# Fitting a nanobody to a helical patch on a DNA transformation protein

The surface this nanobody covered lay across two helical stretches of a DNA transformation protein from Chelatococcus. It mixed greasy side chains with acidic ones, a histidine and an arginine. Every structure and binding outcome here came from computation, with nothing measured in a lab.

Target, possibly a single domain of the protein: MRDADDIAELFAPFRPVGIRRMFGGLGIYAEGKMFALAVDGEVYLKTDAAFAEALGHLGSRPFAYARKDGRVVTLSYWLLPDAAYDEPDMLADLSARALSIAGARP

Starting nanobody: EVQLVESGGGVVQPGGSLRLSCVASRITLSNNIMAWYRQTPGNQRDWLATILNRRFSFYADSVKGRFTVSRDNAKNTVYLQMNSLRPEDTALYYCRDFDHGYWGQGTLVTVSS

Structure prediction before any mutation:
């Protein structure tokens, strides 16, 4: 998954998404809120602690990157499970949860 | 106060079946992520099954094909159907509401010959 067209196609079972360039990747939006991001060909969904735990049971992991000083930063975005790429209902369900979490933040 | 109450546990022979129920009070379970866990003495709670917002569900390998999680929104209840039970399924079974982080008190399942 590498460009805006591929991402729009991926999320079609959920809804049309907005896509914006950001440092290191693409931000993925619905209802004016970033609920997912794409970096290095991988997609990550916005999480809270509970959703992250559920995704961990599917083999997901948090997005992390190294700063210039070598420290590792992790974000509250977790890897879209591989199964979701082939399961439109799963993709839609997970995306709806990620959007709900993004919308809960003031 | 929000409560999750599990029921349906009991003693069953190997190969038998049980259906556990998890009923919530003071919250609606519709669209909540709900999961089942089990625990044996001296061990951490093991995750078994999760049902997502709508109907998608997924399972730990140890129970896949034998256990089924389901939801009845009209009864504010989540179920765990357990088939082909084995002695190693003996445990205290818990439901969990991921949206609010609540746990039930558990229902005991004993599988013995």
């Amino acid at each position: 998954m590498r460009d805006a067209d591929d991402i729009a196609e991926l999320f079609a079972p959920f809804r049309p998404v907005g896509i914006r360039r950001m440092f290191g990747g693409l931000g993925i939006y619905a209802e004016g809120k970033m609920f997912a991001l794409a970096v290095d060909g991988e997609v990550y969904l916005k999480t809270d602690a509970a959703f992250a735990e559920a995704l961990g049971h599917l083999g997901s992991r948090p997005f992390a990157y190294a700063r210039k000083d070598g420290r590792v930063v992790t974000l509250s975005y977790w890897l879209l499970p591989d199964a979701a790429y082939d399961e439109p209902d799963m993709l839609a369900d997970l995306s709806a949860r990620a959007l709900s979490i993004a919308g809960a933040r003031p | 106060e929000v409560q999750l109450v599990e029921s349906g546990g009991g003693v069953v022979q190997p190969g038998g079946s049980l259906r556990l129920s998890c009923v919530a009070s003071r919250i609606t379970l519709s669209n909540n992520i709900m999961a089942w866990y089990r625990q044996t003495p001296g061990n951490q709670r093991d995750w078994l099954a999760t049902i997502l917002n709508r109907r998608f569900s997924f399972y730990a390998d140890s129970v896949k094909g034998r256990f089924t999680v389901s939801r009845d929104n009209a009864k504010n209840t989540v179920y765990l159907q357990m088939n082909s039970l084995r002695p190693e399924d003996t445990a205290l079974y818990y439901c969990r509401d991921f949206d609010h982080g609540y746990w039930g008190q558990g229902t005991l399942v004993t599988v013995s010959s």

Residues are numbered sequentially along each chain, without an antibody numbering scheme. A script chose the replacements, and each design was built on and compared with the reference, the best design up to that point.

## The starting contacts of the three loops

The first design combined I33V in CDR1 with N53F and F58L in CDR2, and predicted affinity decreased sharply. In the reference, the binder's Ile33 lay against target Phe51 and Arg97, its Asn53 made a backbone hydrogen bond to target Asp93, and its Phe58 covered target His57 and Leu58. The new design could not be placed reliably. Trimming hydrophobic side chains while setting a ring beside an acid may have spoiled the fit.

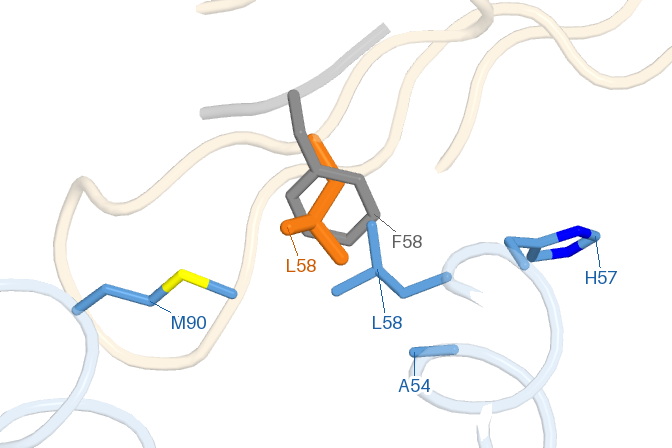
F58L near target Ala54, His57, Leu58 and Met90, with the old side chain gray, the new one orange and the target's residues blue. Throughout, dashed lines are the polar contacts of just the one model drawn; the discussion ignores those that don't recur across predictions.

L52N and F58Y in CDR2, together with D99L in CDR3, also brought a large decrease in predicted affinity. The binder's Leu52 had rested on target Asp93, and its Asp99 had formed a salt bridge with target Arg97. No dependable pose emerged. The replacements made hydrophobic positions more polar and removed a charge, and any of them could have been responsible.

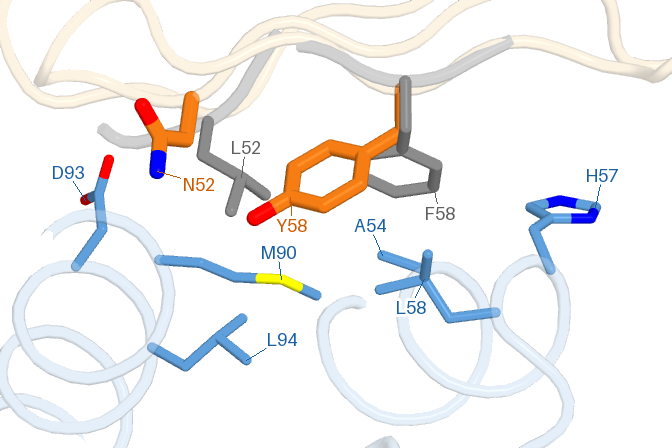
F58Y and L52N laid onto the earlier pose, near target His57, Leu58, Met90 and Asp93.

With F58M in CDR2 and R96W and F98R in CDR3, predicted affinity fell steeply. The binder's Arg96 had paired with target Glu53, while its Phe98 covered target Ala50, Glu53 and Ala54. Tryptophan cannot form that salt bridge, and arginine seems a poor partner for alanine methyl groups, though the pose was too uncertain to confirm either explanation.

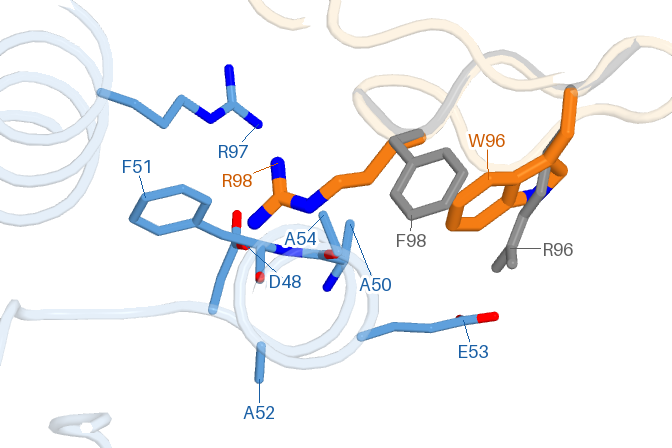
F98R and R96W laid onto the earlier pose, near target Ala50, Glu53 and Ala54.

The next design carried L52F, N53S and F98L, and predicted affinity increased greatly. The binder's Phe52 reached beyond target Asp93 to Phe51, Leu94 and Arg97. Its Ser53 hydrogen-bonded to Asp93, and its Leu98 kept the contacts of the phenylalanine it replaced. The unchanged binder Arg55 also gained a hydrogen bond to the backbone of target Asp89. Broader packing and a better seated CDR2 plausibly helped, although no single replacement could be credited. All three were carried into the new reference.

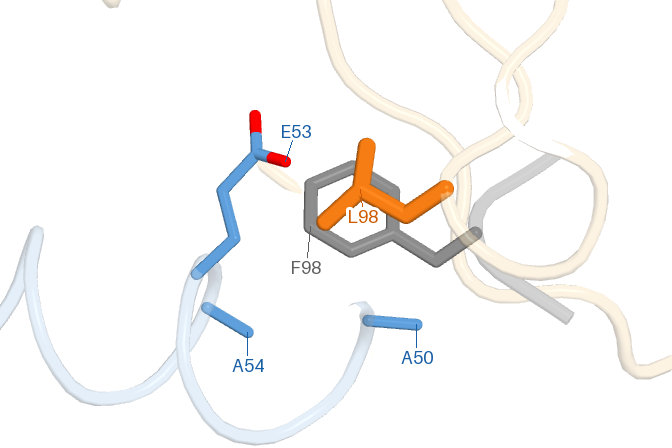
F98L beside target Ala50, Glu53 and Ala54.

## CDR2 and the acidic edge

R55H, F58Y and L98M together produced a large decrease in predicted affinity. The binder's Arg55 had formed salt bridges with target Asp89 and Asp93, whereas histidine, shorter and mostly neutral, only grazed Asp93. Binder Tyr58 kept target Leu58 but lost Met90, and binder Met98 lost target Ala50. Both charge pairing and packing had thinned, so either might have mattered.

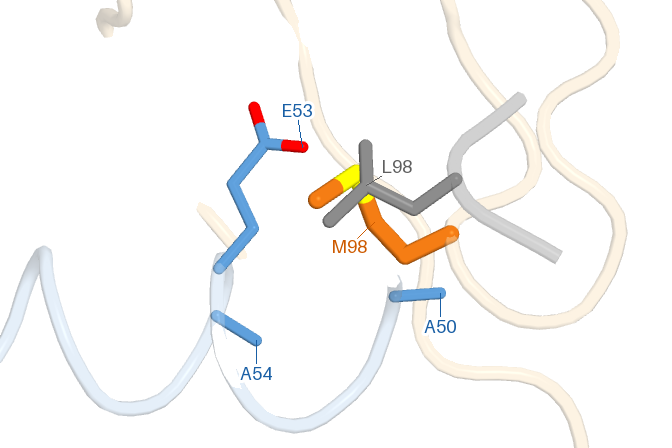
L98M beside target Ala50, Glu53 and Ala54.

Under F52Y, S53N and R55F, predicted affinity dropped a long way, and the complex had no trustworthy arrangement. Phenylalanine at binder position 55 could offer no charge to the target's aspartates. Tyrosine at 52 added a hydroxyl where the old ring had met target Phe51 and Leu94, a possible further cost.

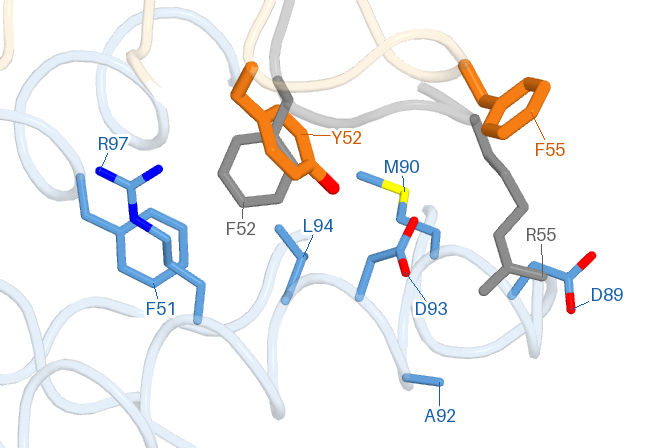
F52Y and R55F near target Phe51, Asp89, Asp93 and Leu94.

T50N, F52N and R55Q, all in CDR2, decreased predicted affinity heavily. The binder's Thr50 had only brushed target His57, so the likelier causes were losing the hydrophobic ring at 52 and the positive charge at 55. Without a credible pose, that remained an inference.

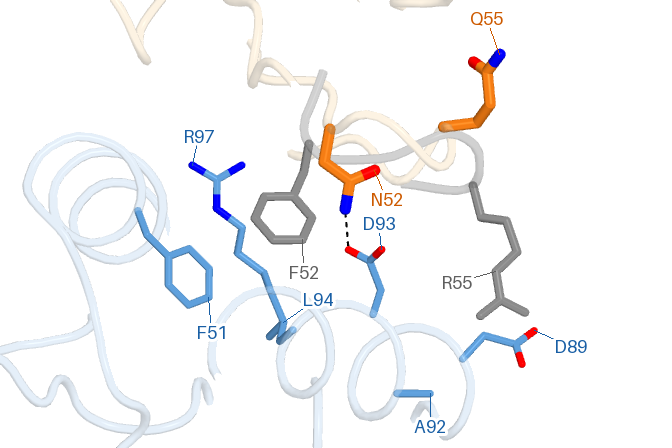
F52N and R55Q near target Phe51, Asp89, Asp93 and Leu94.

## CDR1 and the CDR2 side chains

L29I, alone in CDR1, left predicted affinity essentially unchanged. Neither isomer made a lasting contact with the target. The binder's Ile33 picked up target Ala50, to no evident benefit, and the reference kept Leu29.

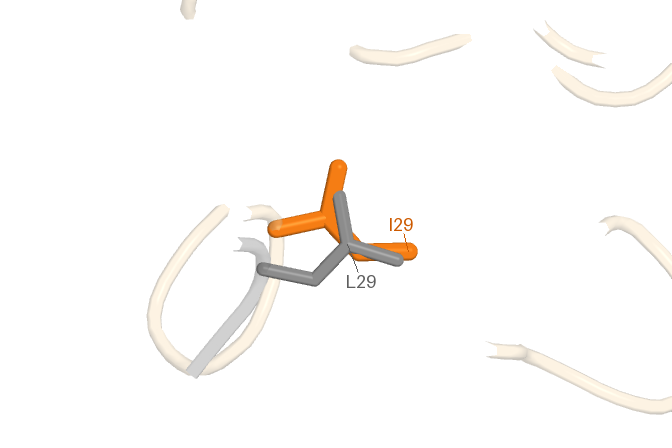
L29I, with no target residue close enough to draw.

Back in CDR2, F52H, S53Q and R55K gave a steep decrease in predicted affinity, and the binder's placement became uncertain. Lysine preserved the charge at 55 but lacked arginine's broad hydrogen-bonding tip for the target's aspartates. Histidine was more polar than the binder's Phe52 and glutamine longer than its Ser53, so lysine itself was not tested cleanly.

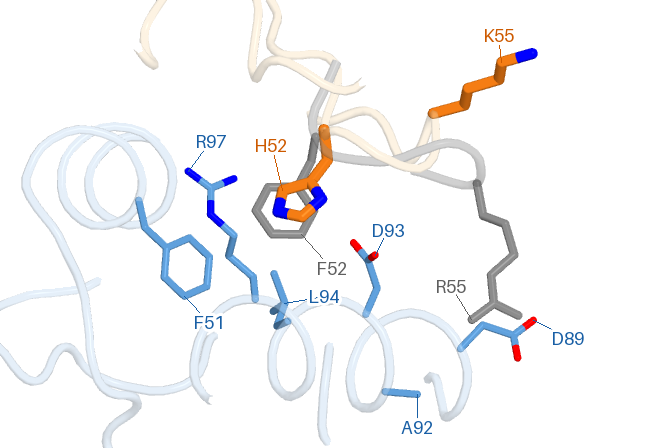
F52H and R55K near target Phe51, Asp89, Asp93 and Leu94.

The single CDR1 replacement N32D increased predicted affinity. Neither asparagine nor aspartate touched the target consistently, so the contacts did not explain the gain. An effect on loop shape or longer-range electrostatics was conceivable. Asp32 became part of the reference.

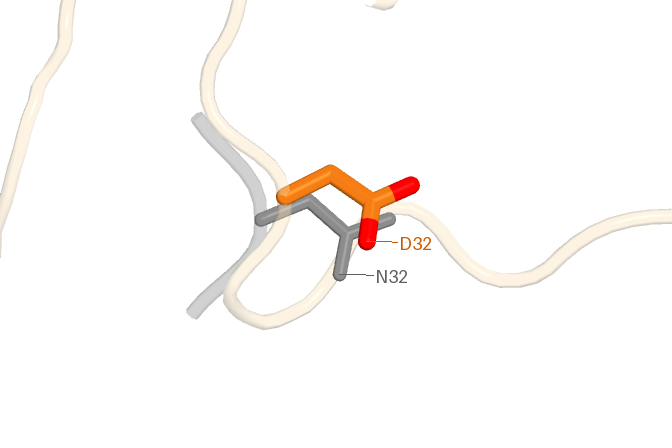
N32D, with no target residue near enough to show.

L29I was then tried on this reference, and predicted affinity held about level. Binder position 29 again had no stable partner on the target, which probably explained its tolerance of so mild a change. The replacement was not kept.

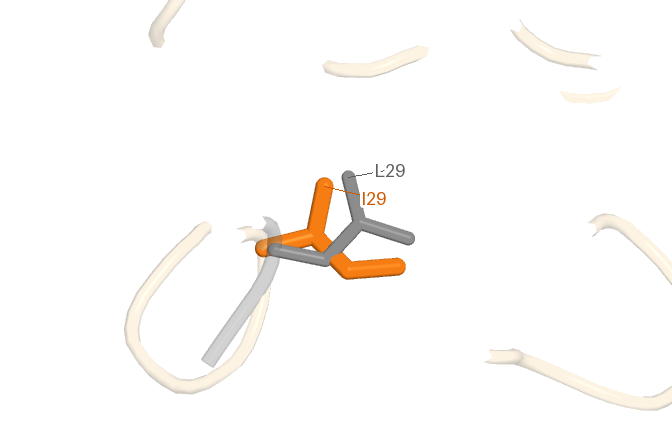
L29I in the Asp32 background, with no target residue within drawing range.

## The hydrophobic patch and its rim

For I33P, F58L and D99G, one in each loop, predicted affinity decreased by a wide margin. The pose shifted. Binder position 33 exchanged target Arg97 for Ala50, and position 58 exchanged target Met90 for Leu94. Glycine at 99 gave up the salt bridge to Arg97, and binder Phe52 slid off target Asp93 and Leu94. Proline and glycine both alter backbone preferences, which may have helped unseat the loops.

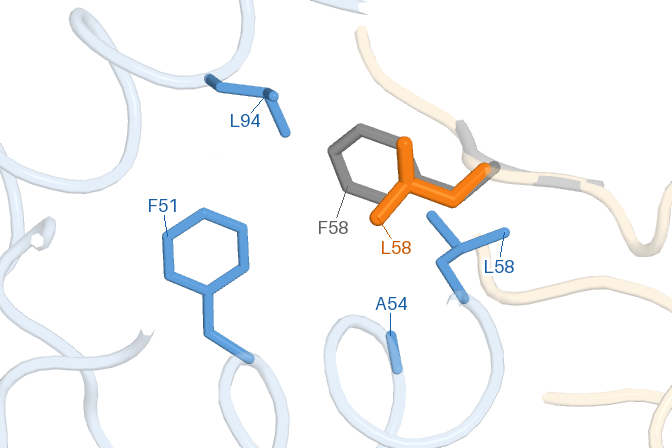
F58L with the old binder laid onto the new pose, near target Phe51, Ala54, Leu58 and Leu94.

The CDR2 replacements T50S, F52W and S53G sent predicted affinity far down. Binder Ser50 remained peripheral. Trp52 kept target Phe51 and Leu94 and reached Ala54, Leu55 and Leu58, but left Asp93 and Arg97. The binder's Gly53 lost the hydrogen bond to Asp93, and its Arg55 lost the salt bridge to the same residue. The wider hydrophobic contact apparently could not make up for the missing polar anchors.

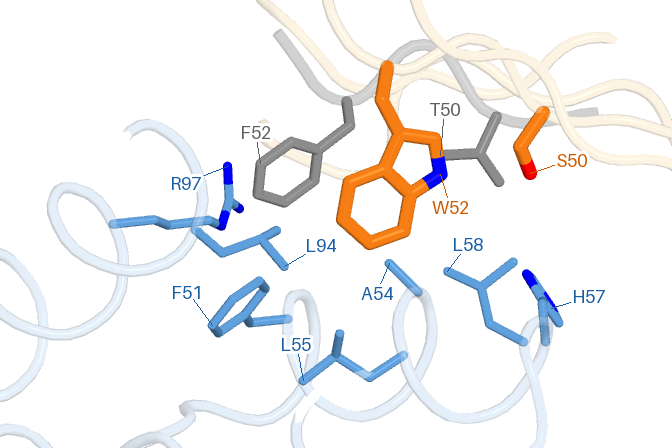
F52W and T50S near target Phe51, Ala54, Leu55, His57, Leu58 and Leu94.

S53H by itself decreased predicted affinity. The binder's serine had fitted against target Asp93 and hydrogen-bonded to it, while histidine made only glancing contact with Asp93 and Arg97. Neighboring binder Phe52 lost its packing on both. This isolated change suggested that a small hydrogen-bond donor suited the spot better than a bulky ring.

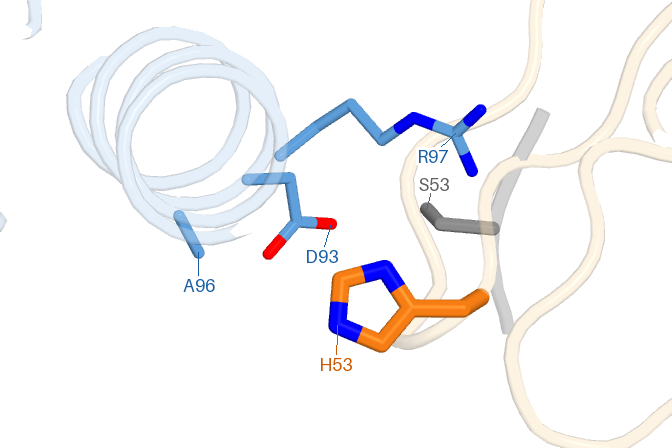
S53H beside target Asp93, Ala96 and Arg97.

When F52Y was joined by R96H and D99T, predicted affinity decreased drastically, with no convincing pose to inspect. The CDR3 replacements removed the charges that had paired with target Glu53 and Arg97. The tyrosine hydroxyl may also have sat badly near target Phe51 and Leu94, but these effects could not be separated.

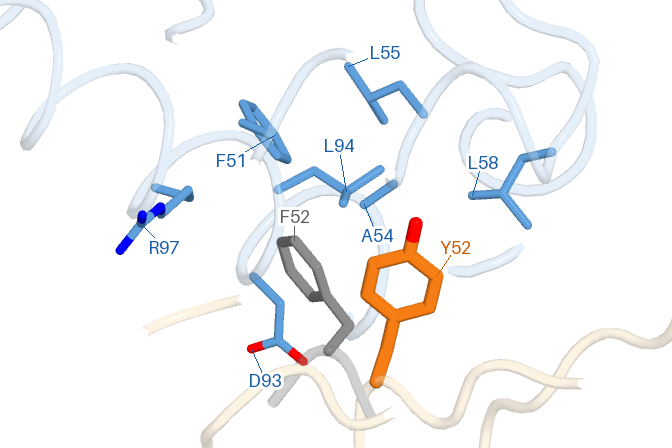
F52Y near target Phe51, Leu58, Asp93, Leu94 and Arg97.

F52L, F56V and D99N led to an increase in predicted affinity. The restored binder Leu52 kept target Phe51, Asp93 and Leu94 and made a backbone hydrogen bond to Arg97, as did binder Asn31. The smaller binder Val56 retained target Met90 and Asp93 but released Asp89, and binder Arg55 lost its bond to that residue's backbone.

The binder's Asn99 rested on target Ala50. It gave up the Arg97 salt bridge, but also removed a negative charge close to target Asp48. Less repulsion and the new backbone bonds may have outweighed the losses. All three replacements entered the reference, without any being tested alone.

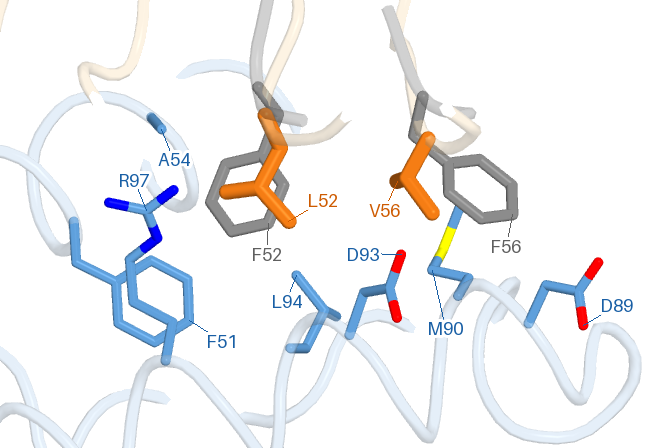
F52L and F56V near target Phe51, Asp89, Met90, Asp93, Leu94 and Arg97.

L29I, R54P and V56L made no appreciable difference to predicted affinity. Binder positions 29 and 54 had no regular target contact before or after. Binder Leu56 added target Leu94, but Leu52 lost Asp93 and Leu94, and Ser53 packed less against Asp93. The packing seemed merely redistributed, and the reference stood.

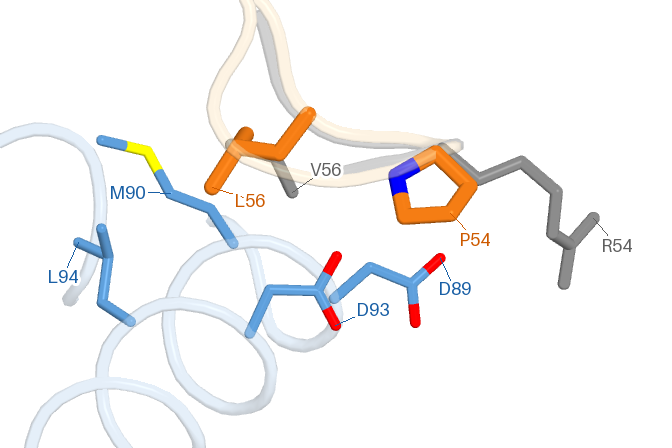
V56L and R54P near target Asp89, Met90, Asp93 and Leu94.

## The whole interface

The best design was the reference established by F52L, F56V and D99N. It differed from the start by N32D, N53S, F56V, F98L and D99N, with much higher predicted affinity and a confidently modelled interface.

Final nanobody: EVQLVESGGGVVQPGGSLRLSCVASRITLSNDIMAWYRQTPGNQRDWLATILSRRVSFYADSVKGRFTVSRDNAKNTVYLQMNSLRPEDTALYYCRDLNHGYWGQGTLVTVSS

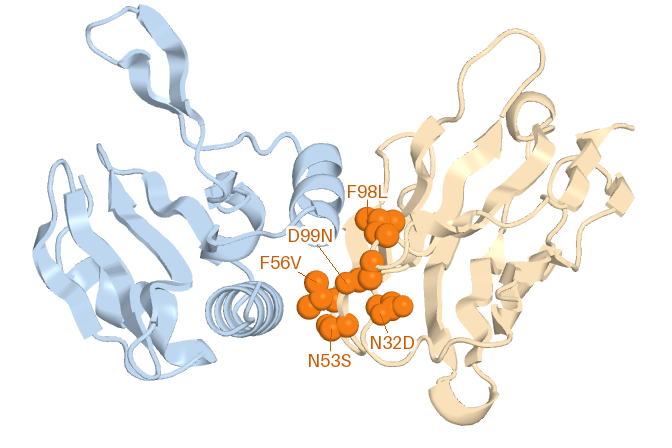
The final complex, with the target pale blue, the binder pale orange and side chains that differ from the start as orange spheres.

The predictions favored moderately sized hydrophobic side chains over the target's greasy patch. At binder position 52, that meant leucine or phenylalanine against target Phe51 and Leu94. Binder Ile33 and Leu98 covered target Ala50 and Ala54, while Val56 and Phe58 shared target Met90. The framework's Tyr37 and Trp47, never varied, held target His57.

Around that patch, the favored designs met the target's acids with binder Ser53 at Asp93, Arg55 at Asp89 and Asp93, and Arg96 at Glu53. A neutral Asn99 suited the neighborhood of target Asp48, and Asp32 helped for reasons the contacts did not reveal.

The clearest thing to avoid was histidine in place of the binder's Ser53. Predicted affinity also decreased whenever binder Arg55, Phe58 or Arg96 was replaced, or position 52 became polar or as large as tryptophan, although those replacements always came alongside others.